# Shaping a minibinder against bat odorant-binding protein 2b

The target is odorant-binding protein 2b from Microchiroptera.

Target sequence: MKALFLTLVFGLVTALQAQDPLSFALDGPDNTETWFVKAMVMNKSLPKEKRPKEMPPLTVEALDGGDLELSFTFMKKGHCHERRMVMQRMAEPGVYSISGDRYCMKVEQLPVEGHYIMYYEDRRRRELFHVGKLMGRNLDINPEALEAFQRFIQRKGWSPEDIFMPGQMNELSRESESGGGR

Starting binder: GKEEVKKFIKDYAVLFPGLVPDDLLDKAAKYVLKKYDDADEAIDAFEDLMYLYLKSPDDSIAYDIVENN

Computed backbone of the complex, before any changes:
């Protein structure tokens, strides 16, 4: 009885983990997708001059065991550079640890297909630093996704008035330029 | 160790792209690795510098710290 129950519970947990938002979101070839930053929010106390003006597309790859690899490219002084890191999956679905548990990143799928929220919230330093990003699989702006993001931000106790929309960093045109990325 | 601090700063640049200029990241890395032997203290100091930069409307404050030490 107990062993059968544990087997069913483990099977159910495995099925729930296989159904987490990131497993569904990564139906693209080779377990990878490209996500674009459609909108962002940061702490109201930060100067608007410190907001990024452009954001690169993010490559997301599902690894064995449920970890995620994030990467992006940028141009600097005529050369293409890449940054990458691995986020380690935690027990709670959609939650990942980075750099030996110093950061926890949360990823949630929105009810609008192909849209996700990535967010970080640091309360250790009592500065309430946070970054929230609306991610989408397409370049087009989806008004329903923006409304869902606004409601999410409000439920978090963050200020929807602080939402901004960075430009899209175009990798192809930047690769042809001698200038660096930003 | 020093490699742990360098990896943390690299990961920070992936987590928060476009928030801090690359040259400040490099200078802050040099500064904290020179000033602190303990990795946790160096990482804490790095994060303090990043928050100082982000909160300050004047970029020179963070740059003065990392360039003048």

Every structure and binding effect described here is a computational prediction, not a measurement.

## Helix 1 and the loop after it

How does predicted affinity change when the binder takes F to Y at position 16 and K to E at position 55?

It falls sharply. F16 packs against the target's Y103, Y120, F129 and V131, whereas Y16 keeps only Y120 and V131, perhaps because its hydroxyl fits poorly. Reversing the charge at 55 also removes a salt bridge to target E127.

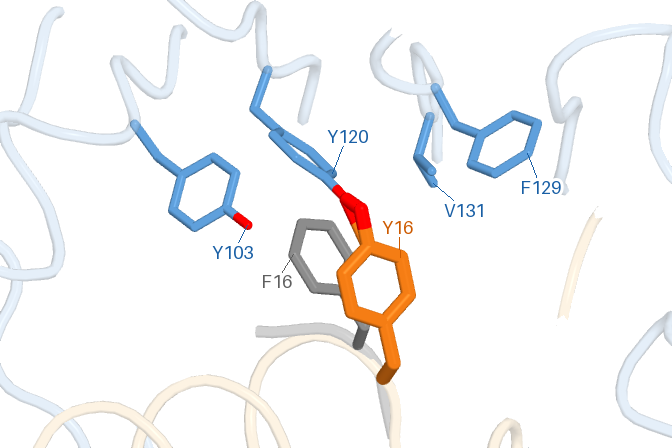
F to Y at position 16 (old side chain gray, new orange), with target Y103, Y120, F129 and V131 in blue. The close-ups each come from a single predicted structure, whose polar contacts are dashed; only those that persist from model to model count as bonds in the text.

Is P to E at position 17, with L to F at position 19, worth synthesizing for tighter binding?

Likely so: predicted binding improves greatly. E17 trades proline's contact with target M55 for P56, keeps F72 and gains a salt bridge to R83. F19 adds target M40 to M42 and P52. Charge pairing and fuller packing may both contribute. This mutant becomes the parent sequence.

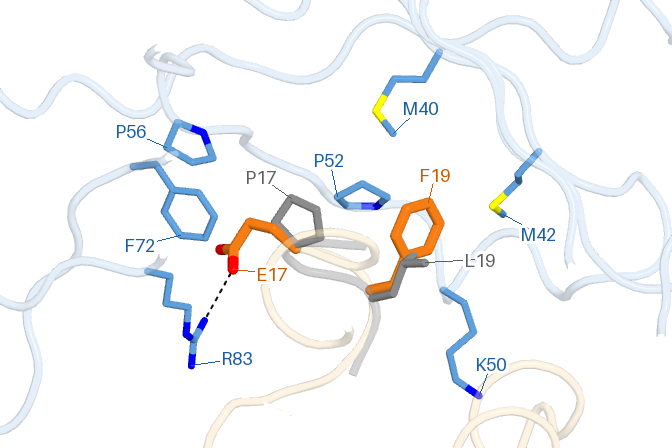
P to E at position 17 and L to F at position 19, with target M40, M42, P52, P56, F72 and R83.

## Helix 3 and the target's arginines

How do D to S at position 44 and E to Y at position 47 look for binding?

Poor; predicted binding deteriorates. Both original acids pair with the target's R102 and R124. S44 only grazes target R125, while Y47 packs against Y103 and L128 and hydrogen-bonds to D122. These contacts apparently cannot replace the salt bridges.

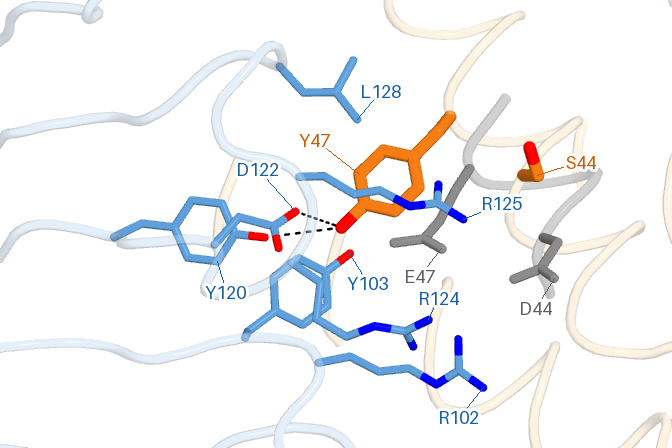
D to S at position 44 and E to Y at position 47, with target R102, Y103, D122, R124 and L128.

After E to P at position 17 and Y to F at position 51, does binding go down?

Yes, it is predicted to. Proline regains target M55 but cannot pair with R83, and residue 51 moves from target L128 to K44 and F129. The lost salt bridge is a plausible cause, though neither mutation is tested alone.

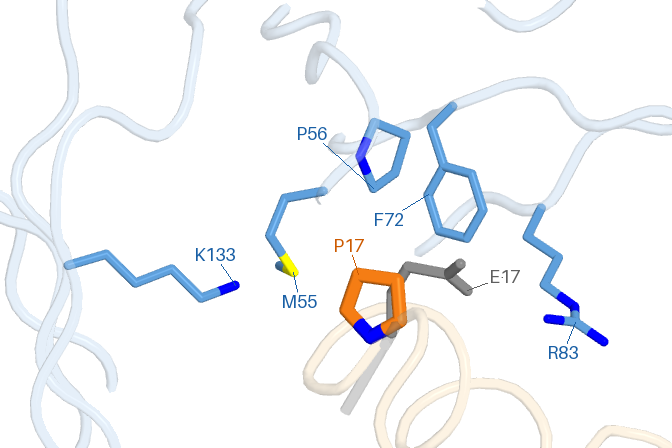
E to P at position 17, with target M55, P56, F72 and R83.

Is the interaction likely to be reinforced by D to Q at position 44 and L to E at position 54?

No, the prediction has it undermined. Neutral Q44 loses the bridges to target R102 and R124. L54 rests against target F129, but E54 only brushes its surroundings, as might be expected of a charge on a greasy surface.

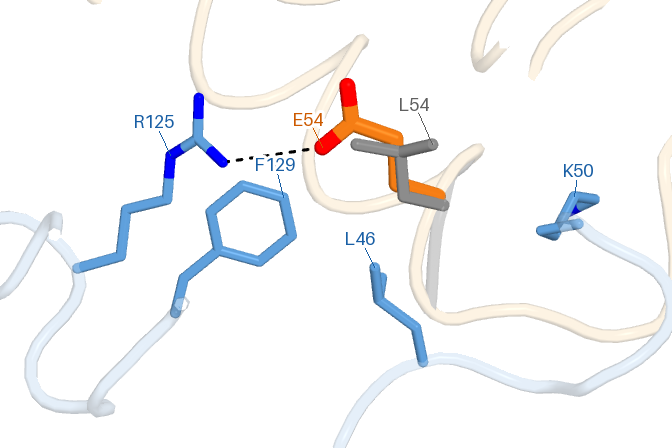
L to E at position 54, with target L46, K50, R125 and F129.

Would F to I at position 8 and E to Q at position 47 make a stronger or weaker candidate?

Weaker, by prediction. F8 lies against the target's S99, R102 and Y103, while the smaller I8 reaches only S99. Q47 exchanges salt bridges for hydrogen bonds to target R102, D122 and R125. Binder A13, V14 and L15 also lose contacts, suggesting that helix 1 sits less snugly.

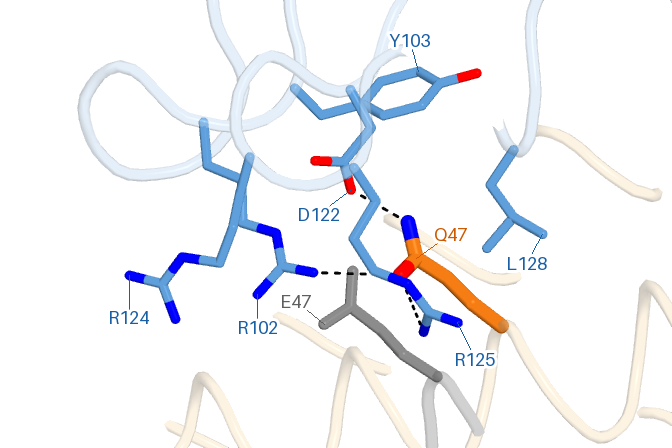
E to Q at position 47, with target R102, Y103, D122, R124 and R125.

## The binder's loops and helices around the target's K44–P52 stretch

What happens to predicted affinity with A to P at position 13 and K to Y at position 55?

It falls. Y55 packs against target K44, L46 and P47 and hydrogen-bonds to the K44 backbone, where lysine only skims P47. P13 still touches target R83, but binder P57 loses P47. The contacts explain little; proline may strain helix 1.

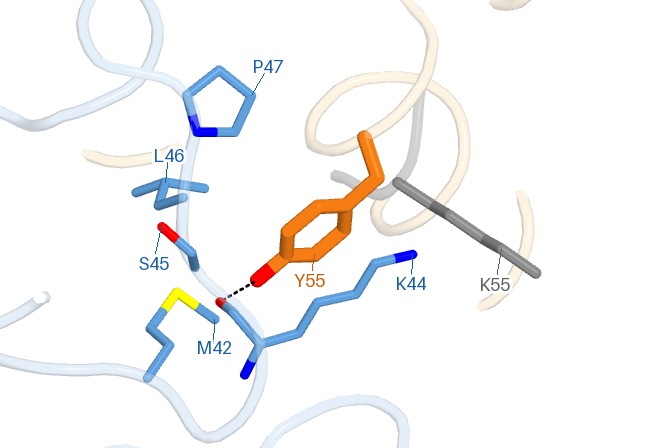
K to Y at position 55, with target K44, L46 and P47.

Is a mutant with F to I at position 19 and D to A at position 59 worth making?

No, it is predicted to bind far worse, and no reliable bound structure emerges. In the parent sequence, F19 packs against target M40, M42 and P52, and D59 in helix 4 pairs with K50. Alanine cannot supply that charge, and branched isoleucine may fit poorly.

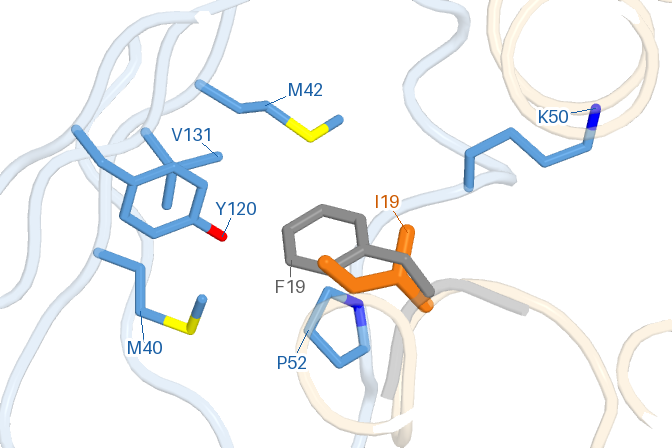
F to I at position 19, overlaid on the parent sequence's pose, with target M40, M42, K50 and P52.

What is the outlook for F to S at position 8 and D to Y at position 48?

Very poor; modelled binding drops steeply. Serine leaves the target's R102 and Y103 and scarcely meets S99, while Y48 forfeits a salt bridge to R125. Binder F16 also loses target Y103 and Y120, so removing the ring may unsettle its neighbors.

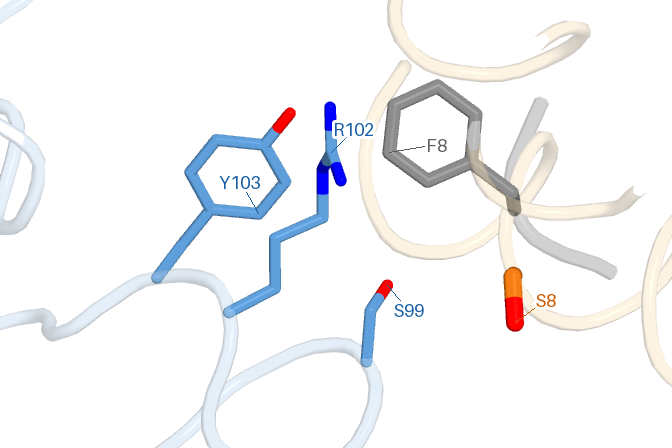
F to S at position 8, with target S99, R102 and Y103.

Does binding decline after F to L at position 19 and K to L at position 55?

Yes, greatly in the prediction, which leaves the binder's placement uncertain. Leucine offers target M40, M42 and P52 less surface than phenylalanine, but it also occupies position 19 in the starting binder. Losing the charge at 55 may matter, although that lysine makes little contact.

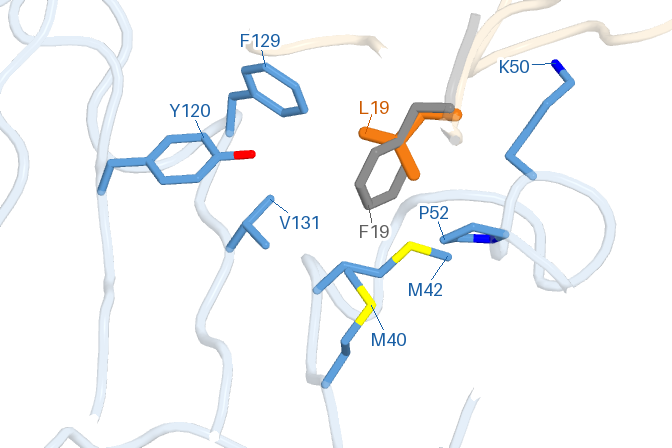
F to L at position 19, overlaid on the parent sequence's pose, with target M40, M42 and P52.

Are D to W at position 26 and Y to W at position 53 likely to reinforce the interaction?

No, they are predicted to undermine it severely. W53 keeps tyrosine's packing and backbone hydrogen bond with target K50, but W26 in helix 2 loses a salt bridge to K76. The binder shifts, perhaps to accommodate the bulk, and its F8 leaves target R102 and Y103.

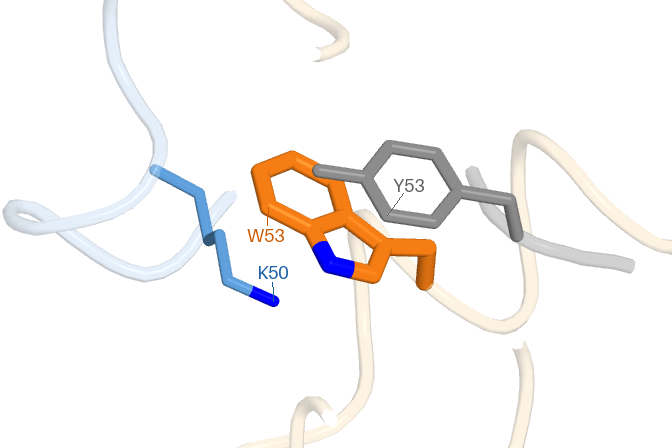
Y to W at position 53, with target K50.

Would Y to L at position 51 and K to H at position 55 give a stronger or weaker binder?

Much weaker, the computation suggests, with no dependable structure of the complex. Y51 packs against target L128 in the parent sequence, and leucine may be too short to substitute. Histidine's part is unclear.

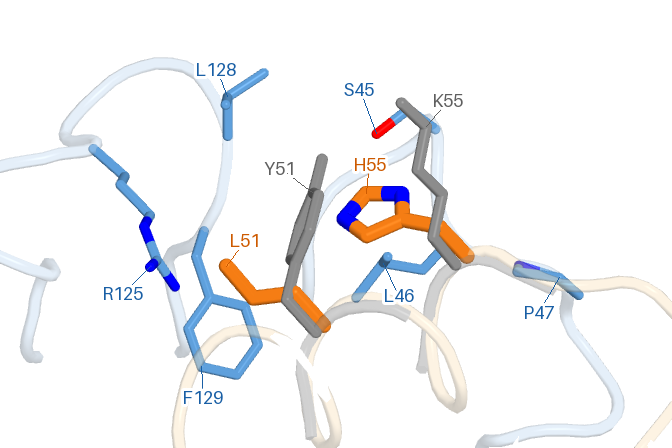
Y to L at position 51 and K to H at position 55, overlaid on the parent sequence's pose, with target P47, L128 and F129.

How does predicted affinity respond to L to F at position 54 and K to R at position 55?

It plunges. F54 keeps target F129 and adds M42, while R55, like lysine, hardly touches P47. These contacts do not account for the loss.

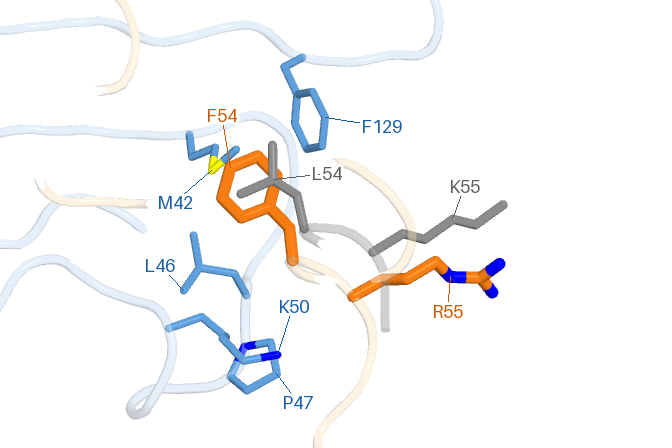
L to F at position 54 and K to R at position 55, with target M42, P47 and F129.

## Around the target's Y103

Is F to L at position 19, with E to Q at position 47, worth synthesizing?

Probably, since predicted binding improves. L19 retains target M40, M42 and P52. E47 pairs with target R102 and R124 but sits near the negative D122. Q47 gives up those bridges, keeps the hydrogen bond to Y103, adds one to D122 and packs against L128, plausibly relieving repulsion.

Both mutations appear earlier in unsuccessful mutants, which casts suspicion on their partners there, I8 and L55. This mutant becomes the parent sequence.

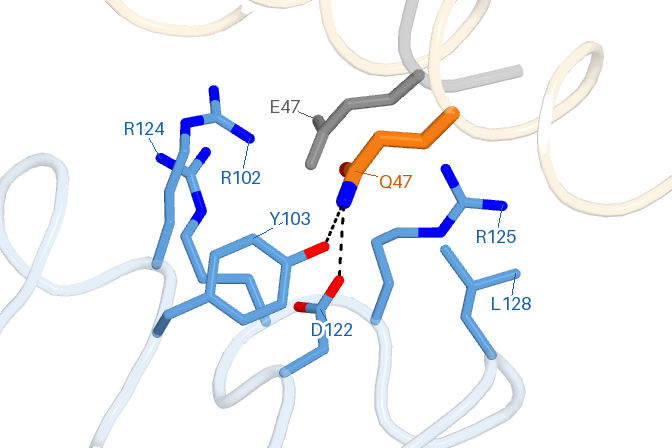
E to Q at position 47, with target R102, Y103, D122, R124 and L128.

How do F to W at position 8 and Y to W at position 63 look?

Very poor; predicted binding deteriorates markedly. W8 abandons the target's R102 and Y103, contacting S99 and G100, and binder D11 loses its hydrogen bond to S99. The larger ring seems not to fit. Residue 63 goes from grazing target R182 to no lasting contact.

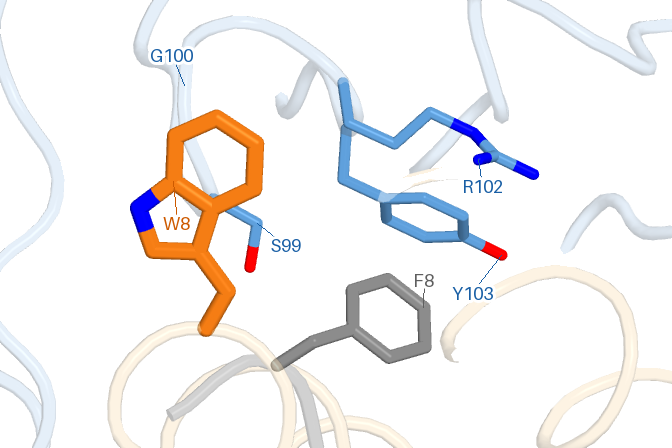
F to W at position 8, with target S99, G100, R102 and Y103.

Does binding go down after F to W at position 16 and K to V at position 55?

Yes, the predicted drop is large. W16 trades target Y103 and V131 for F129, while V55 loses the packing that lysine now makes against F129. Binder F8 also slips off target R102 and Y103, suggesting that tryptophan displaces helix 1.

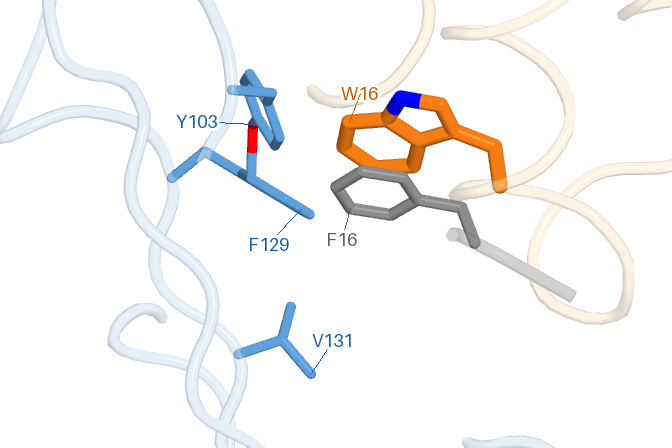
F to W at position 16, with target Y103, F129 and V131.

## The whole interface

The best design carries P to E at position 17 and E to Q at position 47, with leucine restored at 19. It is predicted to bind far better than the starting binder, through a confidently modelled interface.

Final binder: GKEEVKKFIKDYAVLFEGLVPDDLLDKAAKYVLKKYDDADEAIDAFQDLMYLYLKSPDDSIAYDIVENN

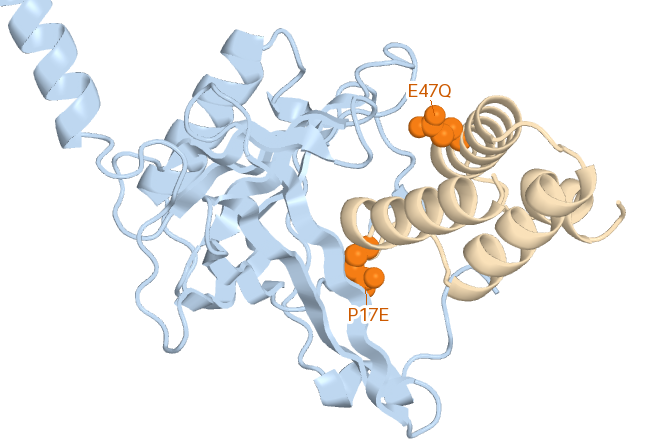
The final complex, with the target pale blue, the binder pale orange and side chains differing from the start as orange spheres.

Because the mutations come in pairs, preferences at single positions are inferences. The predictions favor phenylalanine at binder positions 8 and 16, flanking target Y103, with V14 and L15 packing against target M85. They favor leucine or phenylalanine at 19, against target M40, M42 and P52, and Y51 and L54 near target L128 and F129.

The target's basic residues suit acids on the binder: E17 for R83, D22 for K76 and R83, D40, D44 and D48 for the R102, R124 and R125 cluster, and D59 for K50. At position 47, beside target D122, neutral glutamine appears suitable.

The predictions discourage resizing the rings at 8 and 16, removing the acids at 17, 26, 44, 48 or 59, and adding tryptophan at the positions tried. Binder K55 also looks worth keeping: despite its modest contacts, every mutant that replaces it is predicted to bind worse.